# Engineering an antibody Fv against the iron donor protein CyaY

The target was the iron donor protein CyaY from Myxococcia, or possibly one domain of it. The site lay mainly across β-strands, where Ile49, Trp60 and Ala62 offered nonpolar surface among polar residues such as Thr37, Gln53 and His69. It extended to helical Pro55 and Val56 and to neighbouring loops.

Target sequence: MEEKVYRQLVDQAFARIDAAFEDADPDLAESALSQGTLTVTFNNRLRLIISPQTPVRQIWVAFRDRAWHLDHQADTGSWVDDRGQGVELYRLVEQLAHEQAGLQIRV

Starting Fv: VH: EVQLVESGGGLVQPGGSLRLSCATSGYTVSTYGSHWMRQAPGKGLEWVAGIHDDYQIISYADSVKGRFTISVDKSKNTLYLQMNSLRAEDTAVYYCARALSINGNPFGYGLDVWGQGTLVTVSS VL: DIQMTQSPSSLSASVGDRVTITCRASQDIKKFLNWYQQKPGKAPKLLIYYASTLQSGVPSRFSGSGSGTDYTLTISSLQPEDFATYYCQQNYGLRWTFGAGTKVEIK

Folding the sequences together gives this model.
């Protein structure tokens, strides 16, 4: 994958997640983009970290002591972990927002 | 000048506790990954724990999970390792180090700056 | 956890020799592999990160290569100051691991 295409796909994914939190109660969770990293801070002060990993053309996600390395799926437009566990970026964000802040969002 | 200085090592009995400090200067410790490694006498390097304080990413080796706690005091620019329930196999020189960050990557790369080490001896 | 198998455990070499040290990961680590040098009584020093990128200030006689599970550190012409122990280390996830080390000794 060309780097320019990768950057466009990452920008689209981050914009989609950021938009989902713009409509959400900011007292429960807020997203912020800084230096290419998207951070979602929940009201319990835990943070979901979403960052491009350009050398491998992935999105890397961390939450507490867990991490996921996500590959783009051109046929679905999804981002799925490279270990075959079926973890998908947008569903992971929805799940953690609900578990950590009781927030019901659609990404 | 980027610098890391460990302190707090010493002799402690099995089951005891000890807190290691890593005083950092020349950078903001909370914006980089910080890691503790150890090296038993005559043995190789072992990764112990890591933290990125701004992002609250924290991880531990299985051998220390539940007994050790890594933390950062942002106001003192200092990394800590609280070691509880110490065992003879925890005897080692403990090093702190900074993970290299390129373009603000929160996961880091190699460990580019190390402290000098502090010796922890767990002996009855 | 990802195991790192480093070989040989020790080697003897003369000044001017080409030295090769290998490291094998128990799974694909996507080039997230670093090399360190350690002299007796001193902290380790980073030589190479991301499999092949030379750290600033490290002599060009050091080089790294590899991908997937198999990685190599090469010293093209061994110098007196290169007699030390060398470690590989993976940082593909949040839980990092070192190889057991390779001691390079004077023949």
């Amino acid at each position: 994958m060309e780097e320019k295409v990768y950057r466009q796909l990452v920008d689209q994914a981050f914009a989609r997640i950021d938009a989902a939190f713009e409509d959400a109660d900011p007292d429960l969770a807020e997203s912020a983009l800084s230096q290419g990293t998207l951070t979602v801070t929940f009201n319990n002060r835990l943070r979901l970290i979403i960052s491009p990993q350009t050398p491998v053309r992935q999105i890397w996600v961390a939450f507490r002591d867990r991490a996921w390395h996500l590959d783009h799926q051109a046929d679905t437009g999804s981002w799925v972990d490279d270990r075959g566990q079926g973890v998908e970026l947008y569903r992971l964000v929805e799940q953690l927002a609900h578990e950590q802040a009781g927030l019901q969002i659609r990404v | 000048e980027v610098q890391l200085v460990e302190s707090g090592g010493g002799l402690v009995q099995p089951g005891g506790s000890l807190r290691l400090s890593c005083a950092t200067s020349g950078y903001t410790v909370s914006t980089y990954g910080s890691h503790w490694m150890r090296q038993a006498p005559g043995k190789g390097l072992e990764w112990v724990a890591g933290i990125h304080d701004d992002y609250q990413i924290i991880s531990y080796a299985d051998s220390v999970k539940g007994r050790f706690t890594i933390s950062v005091d942002k106001s003192k620019n200092t990394l800590y390792l609280q070691m509880n329930s110490l065992r003879a196999e925890d005897t080692a020189v403990y090093y702190c180090a900074r993970a290299l960050s390129i373009n603000g990557n929160p996961f880091g790369y190699g460990l580019d700056v190390w402290g000098q080490g502090t010796l922890v001896t767990v002996s009855s | 956890d990802i195991q790192m198998t480093q070989s040989p455990s020790s080697l003897s070499a003369s000044v001017g020799d080409r030295v090769t040290i290998t490291c094998r990961a128990s799974q694909d680590i996507k080039k997230f592999l670093n090399w360190y040098q350690q002299k007796p009584g001193k902290a380790p020093k980073l030589l190479i990160y991301y499999a092949s990128t030379l750290q600033s200030g490290v002599p060009s006689r050091f080089s790294g290569s590899g991908s997937g599970t198999d990685y190599t550190l090469t010293i093209s012409s061994l110098q007196p100051e290169d007699f030390a122990t060398y470690y590989c280390q993976q940082n593909y996830g949040l839980r990092w691991t070192f190889g057991a080390g390779t001691k390079v000794e004077i023949k």

Antibody residues are labelled VH or VL and numbered sequentially along each chain; residues without a chain label belong to CyaY. All structures and binding effects were predicted by computation, so experiments might show something different. Each step was compared with the baseline, the best design up to that point.

1. Mutating VH histidine 52 to asparagine was predicted to weaken binding greatly. This CDR-H2 histidine had no stable contact with CyaY, and the mutant could not be placed with confidence. The ring may have supported the loop's shape, but the contacts gave no explanation.

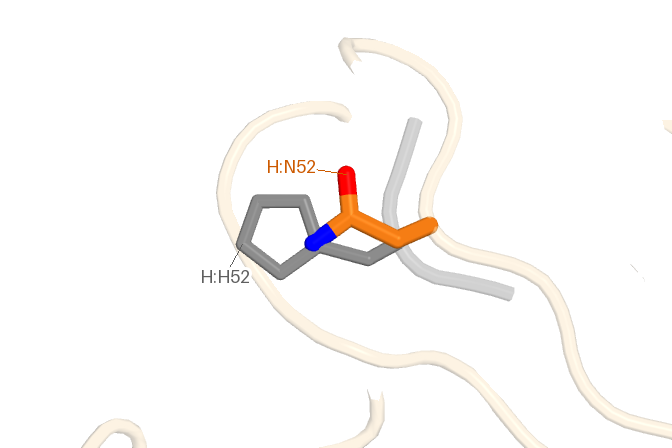
VH histidine 52 to asparagine, with the old side chain gray and the new orange; target residues, blue in close-ups, were too distant to draw. Only one of the repeated predictions is pictured each time, with dashes for its possible hydrogen bonds; the description keeps to bonds found in a majority of the models.

2. VH glycine 104 to asparagine, with VL arginine 95 to threonine, ranked far better, and both entered the baseline. In CDR-H3, the glycine had only grazed Gln35 and Thr37. The asparagine hydrogen-bonded to Thr37 and the Gln35 backbone, packed against Pro52, and bonded through its own backbone to Ser51 and Gln53. These polar contacts plausibly outweighed a lost salt bridge between VH Lys65 and Asp65. Neither residue at VL 95 made steady contact, though that mutation may have contributed indirectly.

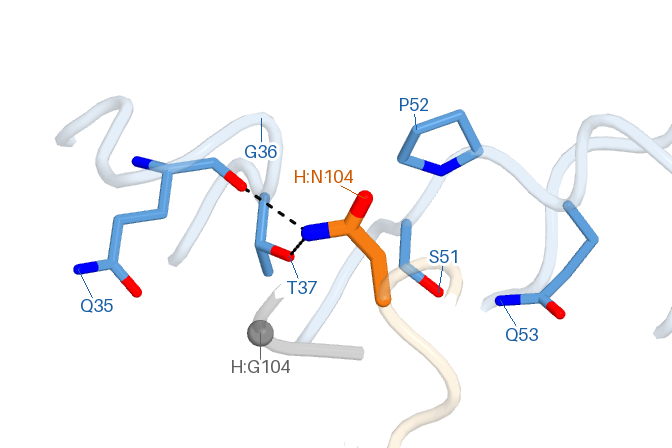
VH glycine 104 to asparagine near Gln35, Thr37, Ser51 and Gln53, with the old binder overlaid on the new pose.

3. Computed binding went down with VH isoleucine 58 to arginine and VL leucine 94 to tyrosine. VH 58 kept its backbone-to-backbone hydrogen bond with Arg64. In CDR-L3, the leucine had rested against Asp65, Arg66 and Ala67, whereas the tyrosine met Ala67, Trp68, His69 and Arg83. Leaving Asp65 and Arg66 may have been costly, although either mutation could have been responsible.

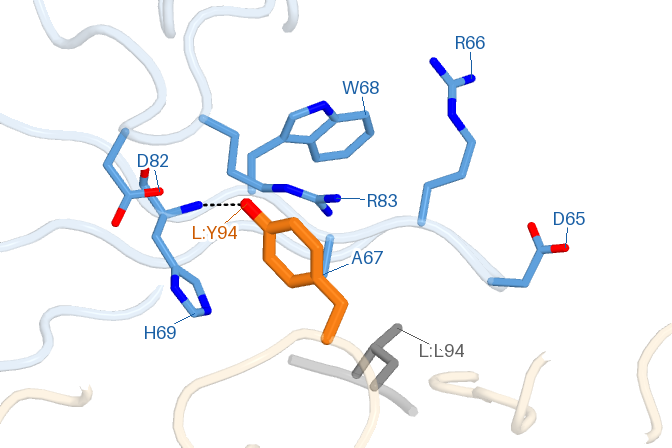
VL leucine 94 to tyrosine, with Asp65 through His69, Asp82 and Arg83.

4. Pairing VH isoleucine 58 to leucine with VH asparagine 104 to phenylalanine ranked far worse. The Arg64 bond again survived, but the phenylalanine merely brushed Ser51 and Gln53. Its ring could not replace the amide's hydrogen bonds, making their loss the likelier cause.

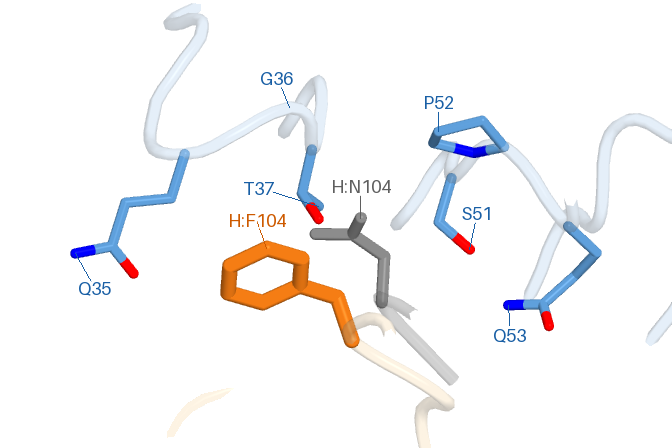
VH asparagine 104 to phenylalanine beside Gln35, Thr37, Ser51 and Gln53.

5. VH tyrosine 55 to arginine and VL leucine 94 to valine together lowered computed binding sharply. The arginine still touched Ile49, but offered this hydrophobic residue a flexible, charged chain in place of a ring. The shorter valine retained only Ala67. Poorer packing at either position could have contributed.

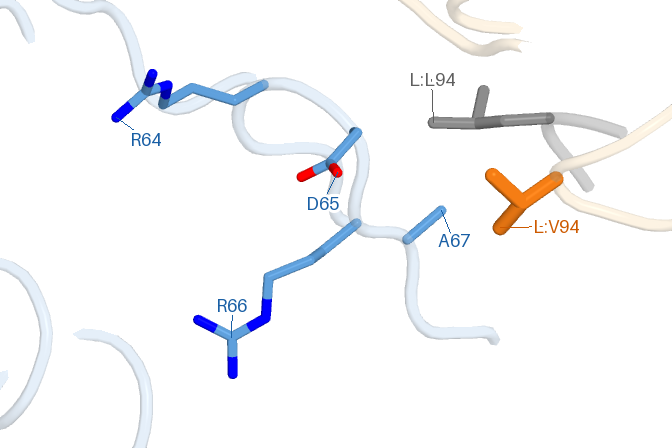
VL leucine 94 to valine beside Arg64, Asp65, Arg66 and Ala67.

6. On its own, VH tyrosine 55 to alanine ranked far worse. Alanine still contacted Ile49, but VH Ile58 lost its bond to Arg64, suggesting that the ring had helped seat CDR-H2. New contacts with Gln53 from VH Tyr109 and VL Phe32 did not compensate.

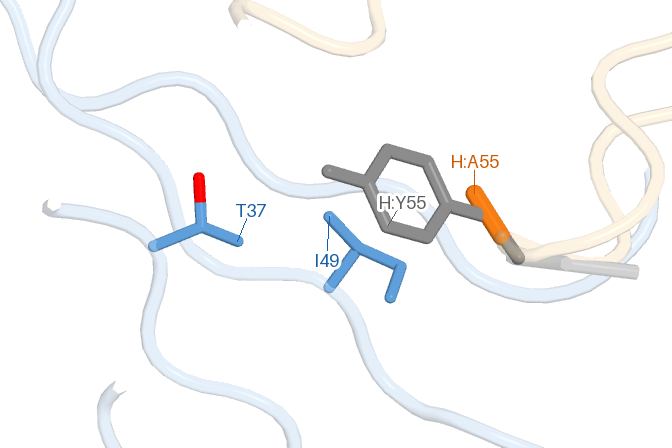
VH tyrosine 55 to alanine, with Thr37 and Ile49.

7. VL leucine 94 to methionine left computed binding about the same, and leucine was retained. Methionine kept contact with Asp65 and Ala67, though not Arg66. A flexible nonpolar chain of similar size apparently served about as well.

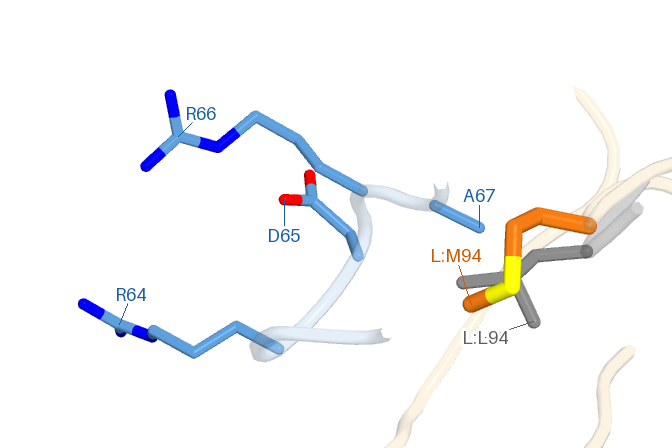
VL leucine 94 to methionine alongside Arg64 through Ala67.

8. VH glycine 33 to asparagine was predicted to strengthen binding and was carried forward. Neither residue at this CDR-H1 position touched CyaY consistently, but VL Phe32 gained packing against Gln53. The benefit was presumably indirect, perhaps because replacing a flexible glycine adjusted the neighbouring loops.

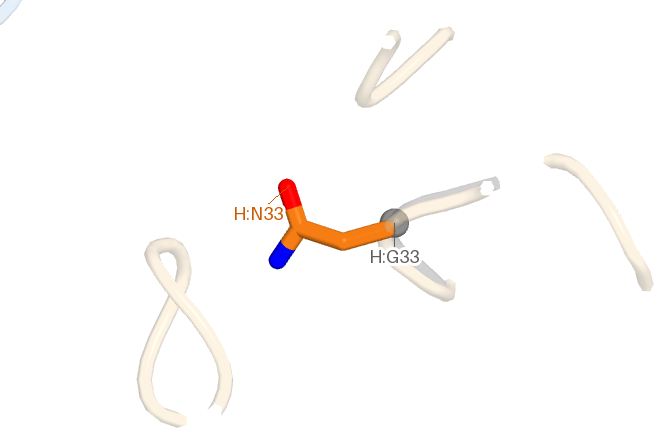
VH glycine 33 to asparagine, with no target residue near enough to draw.

9. With VH asparagine 104 to aspartate and VL tyrosine 50 to arginine, the ranking scarcely moved, and the baseline stood. In that baseline, VH Asn104 packed against Gln35 and hydrogen-bonded to it; aspartate kept only the packing. The arginine preserved the CDR-L2 contact with Pro55, while VL Phe32 lost Gln53. A small polar residue thus seemed acceptable at VH 104, unless the mutations offset each other.

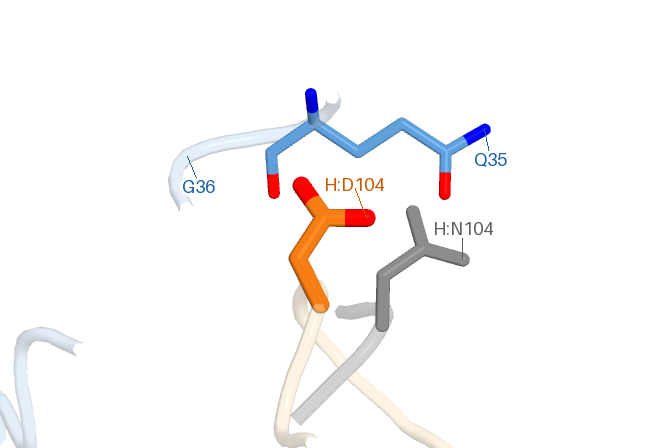
VH asparagine 104 to aspartate next to Gln35 and Gly36.

10. Changing VH proline 106 to valine ranked worse. Valine kept Ile49 and Ser51 and added Thr37, and VH Ile57 reached Ile49. However, VH Gln56 lost its packing against Leu46, and VH Ile58 its bond to Arg64. Proline's rigid ring may have held CDR-H3 in a shape that also let CDR-H2 fit.

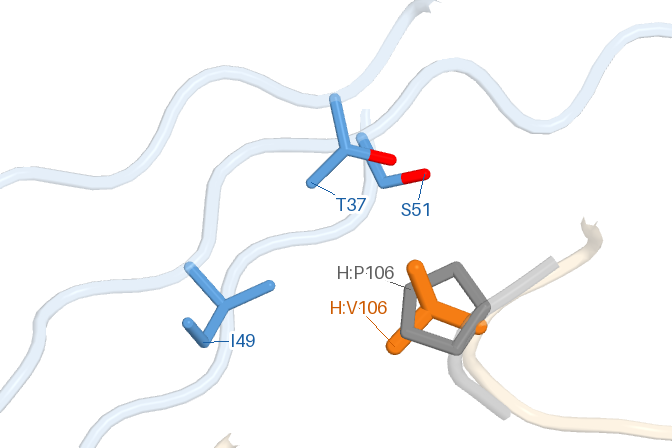
VH proline 106 to valine, with Thr37, Ile49 and Ser51.

11. Computed binding fell steeply after VH tyrosine 55 to glutamine and VH asparagine 103 to threonine. Glutamine kept Ile49 but lost Thr37, which the tyrosine also contacted in this baseline. VH 103 gave up only a glancing contact with Gln35, so removal of the ring seemed the larger change.

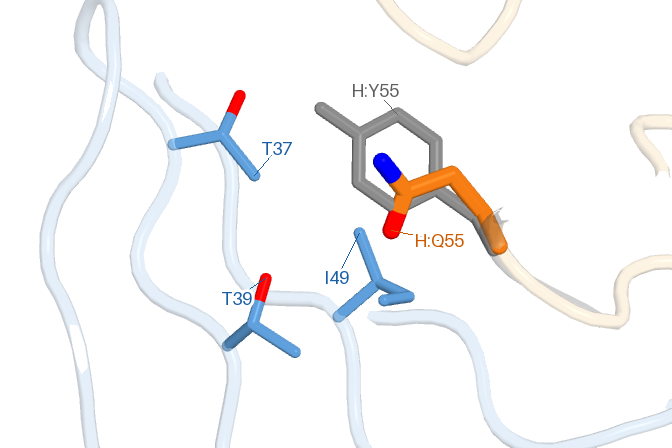
VH tyrosine 55 to glutamine near Thr37, Thr39 and Ile49.

12. VH isoleucine 102 to proline made little difference to predicted binding and was not adopted. Neither residue engaged CyaY steadily, and this part of CDR-H3 apparently tolerated a constrained backbone. A new hydrogen bond from VH Tyr109 to Gln53 brought no evident gain.

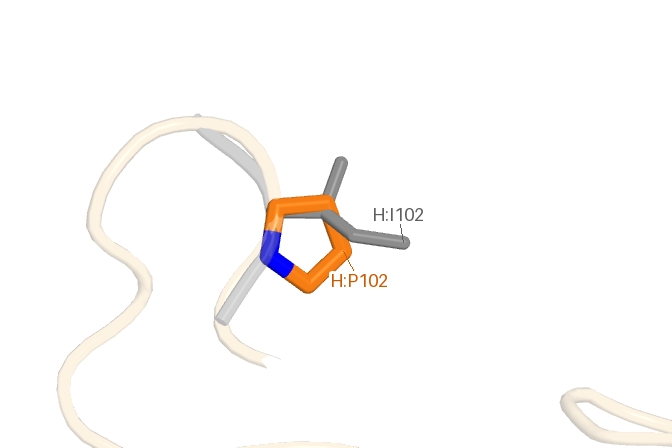
VH isoleucine 102 to proline, with no target residue within drawing distance.

13. The combination of VH tyrosine 55 to glutamate and VH tyrosine 109 to arginine ranked far worse. Glutamate lost Thr37 and Ile49, consistent with a charge being poorly suited to that surface, and arginine lost faint contacts with Gln53 and Pro55. Hydrogen bonds from VH Asp54 to Arg47 and from VH Asn104 to Gln35 also disappeared. Gains elsewhere, including VH Phe107 against Ala67, did not make up the difference.

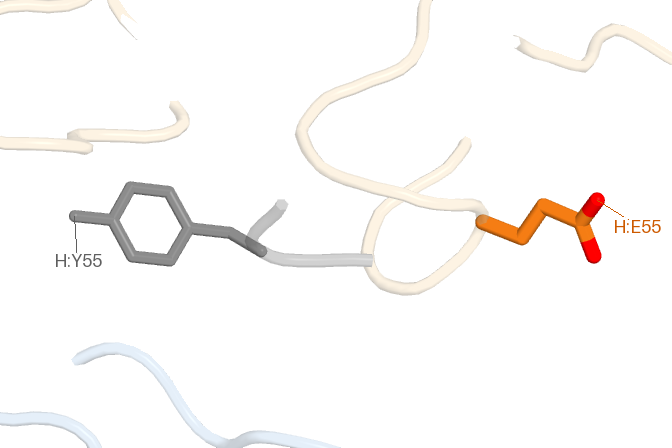
VH tyrosine 55 to glutamate, with the old binder overlaid on the new pose and no target residue close enough to draw.

14. VH tyrosine 55 to tryptophan, with VL phenylalanine 32 to methionine, was predicted to weaken binding greatly. Tryptophan kept Ile49 but lost Thr37, and adjacent VH Gln56 lost Leu46 and its hydrogen bonds to the Arg45 and Arg47 backbones. In CDR-L1, methionine retained Val56 and Trp60 but not Gln53. Although CDR-H3 gained contacts, the larger ring may have displaced CDR-H2; its effect could not be separated from the methionine's.

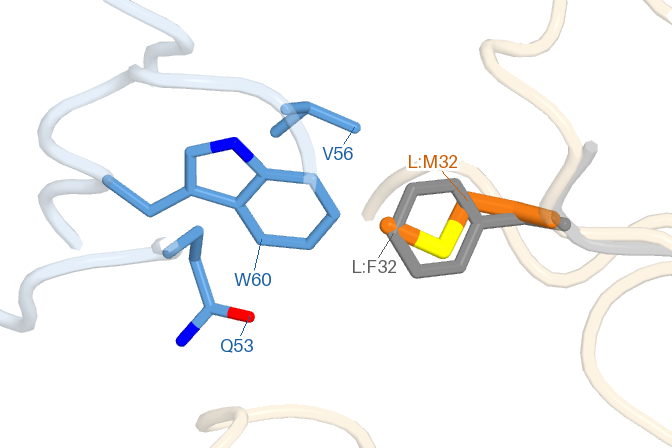
VL phenylalanine 32 to methionine among Gln53, Val56 and Trp60.

15. Mutating VH tyrosine 55 to asparagine and VH asparagine 105 to glutamate sent computed binding far down. VH 55 no longer made steady contact, VH Pro106 lost Ile49, and VL Lys30 lost Val56. The glutamate exchanged a hydrogen bond to Gln53 for packing there and bonds to Thr54. These new contacts apparently could not replace the hydrophobic packing.

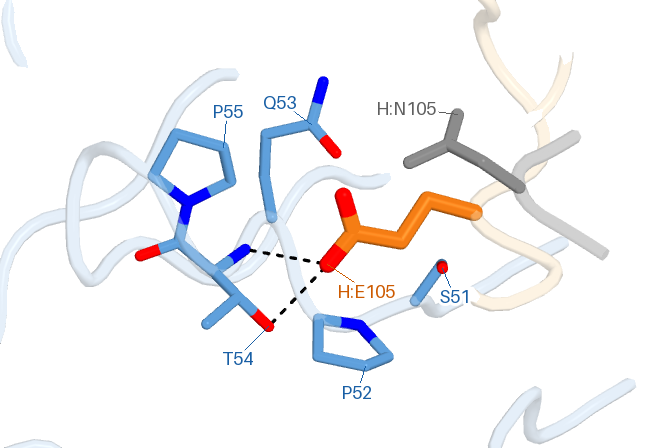
VH asparagine 105 to glutamate beside Ser51 through Pro55.

16. The single mutation VH tyrosine 55 to valine ranked far worse. Valine reached Ile49 but not Thr37, and VH Gln56 again lost its backbone partners and Leu46, while CDR-H3 gained hydrogen bonds to Pro52 and Gln53. Hydrophobic character alone appeared insufficient at VH 55.

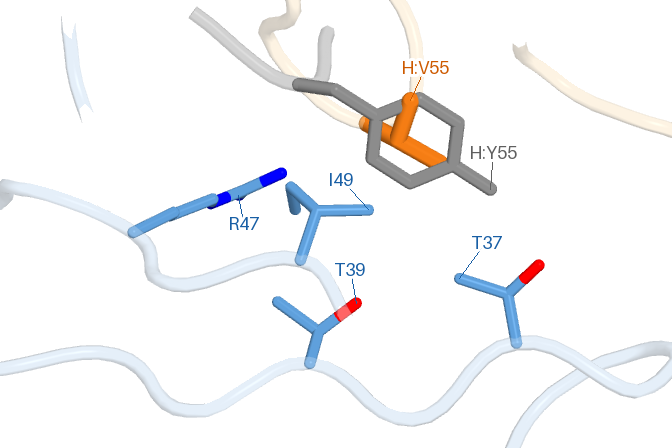
VH tyrosine 55 to valine, with Thr37, Thr39, Arg47 and Ile49.

17. VL lysine 30 to glycine and VL tyrosine 92 to threonine produced a large drop in predicted binding. Glycine lost the salt bridge to Asp82 and only skimmed Val56. Threonine kept a backbone hydrogen bond to His69, but lost the ring's packing against Trp60 and His69 and the side-chain bonds to His69 and Asp82. VH Gln56 lost contacts too. Both mutations removed a partner of Asp82, so neither could be blamed alone.

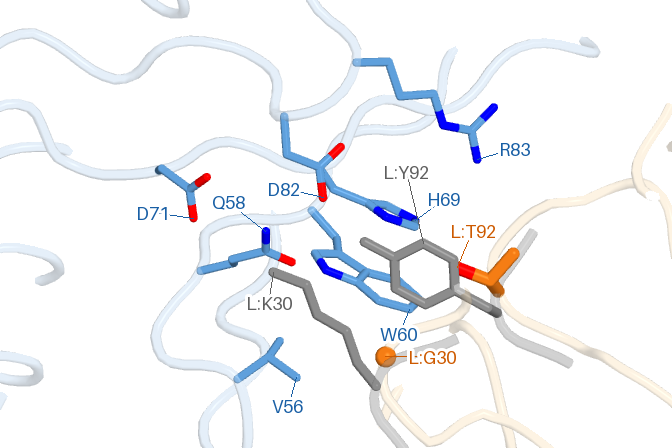
VL tyrosine 92 to threonine and VL lysine 30 to glycine near Val56, Trp60, His69 and Asp82.

18. VH tyrosine 55 to isoleucine was predicted to weaken binding severely. Like valine, isoleucine kept Ile49 while losing Thr37, and VH Gln56 lost contacts along Arg45 to Arg47. A branched aliphatic chain seemingly lacked the reach and flat shape that suited this position.

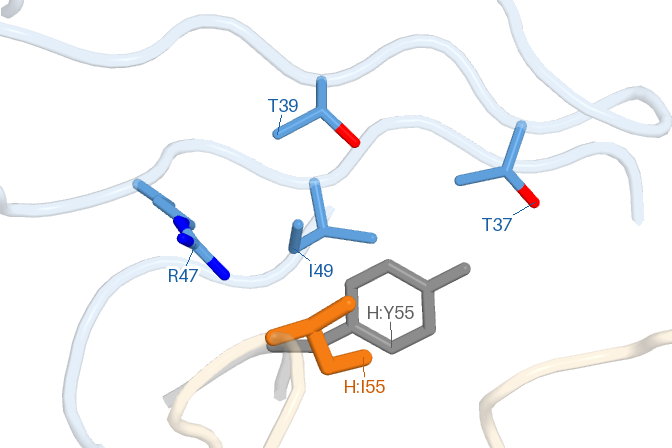
VH tyrosine 55 to isoleucine beside Thr37, Thr39, Arg47 and Ile49.

The best design was the baseline established in step 8, which ranked far better than the start. It carried VH glycine 33 to asparagine, VH glycine 104 to asparagine and VL arginine 95 to threonine, and its interface was predicted with confidence.

Final Fv: VH: EVQLVESGGGLVQPGGSLRLSCATSGYTVSTYNSHWMRQAPGKGLEWVAGIHDDYQIISYADSVKGRFTISVDKSKNTLYLQMNSLRAEDTAVYYCARALSINNNPFGYGLDVWGQGTLVTVSS VL: DIQMTQSPSSLSASVGDRVTITCRASQDIKKFLNWYQQKPGKAPKLLIYYASTLQSGVPSRFSGSGSGTDYTLTISSLQPEDFATYYCQQNYGLTWTFGAGTKVEIK

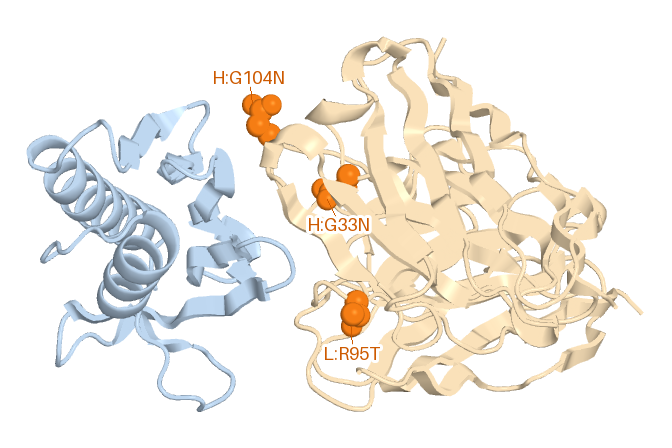
The final complex, with CyaY pale blue, the Fv pale orange and side chains differing from the start as orange spheres.

Against CyaY, the predictions favored ring packing bordered by hydrogen bonds. The clearest preference was tyrosine at VH 55, over Thr37 and Ile49, flanked by CDR-H2 bonds from VH Asp54, VH Gln56 and the VH Ile58 backbone. Alanine, valine and isoleucine each ranked far worse at VH 55, as did every pair that placed a charge, an amide or tryptophan there. In CDR-H3, the favored arrangement had a small polar residue at VH 104 near Gln35, VH Asn105 bonded to Gln53, and proline at VH 106 against Ile49. VH Phe107, never varied, covered Trp60 and Ala62.

On the VL side, the preferred design kept aromatic VL Phe32 and VL Tyr92 around Trp60, positive VL Lys30 beside Asp82, and a medium-sized nonpolar chain at VL 94, although most of that evidence came from paired mutations. Away from direct contact, the predictions favored VH Asn33 and VH His52. They argued against replacing VH Tyr55, placing a bulky hydrophobe at VH 104, removing the partners of Asp82, or gaining contacts at the expense of the CDR-H2 hydrogen bonds.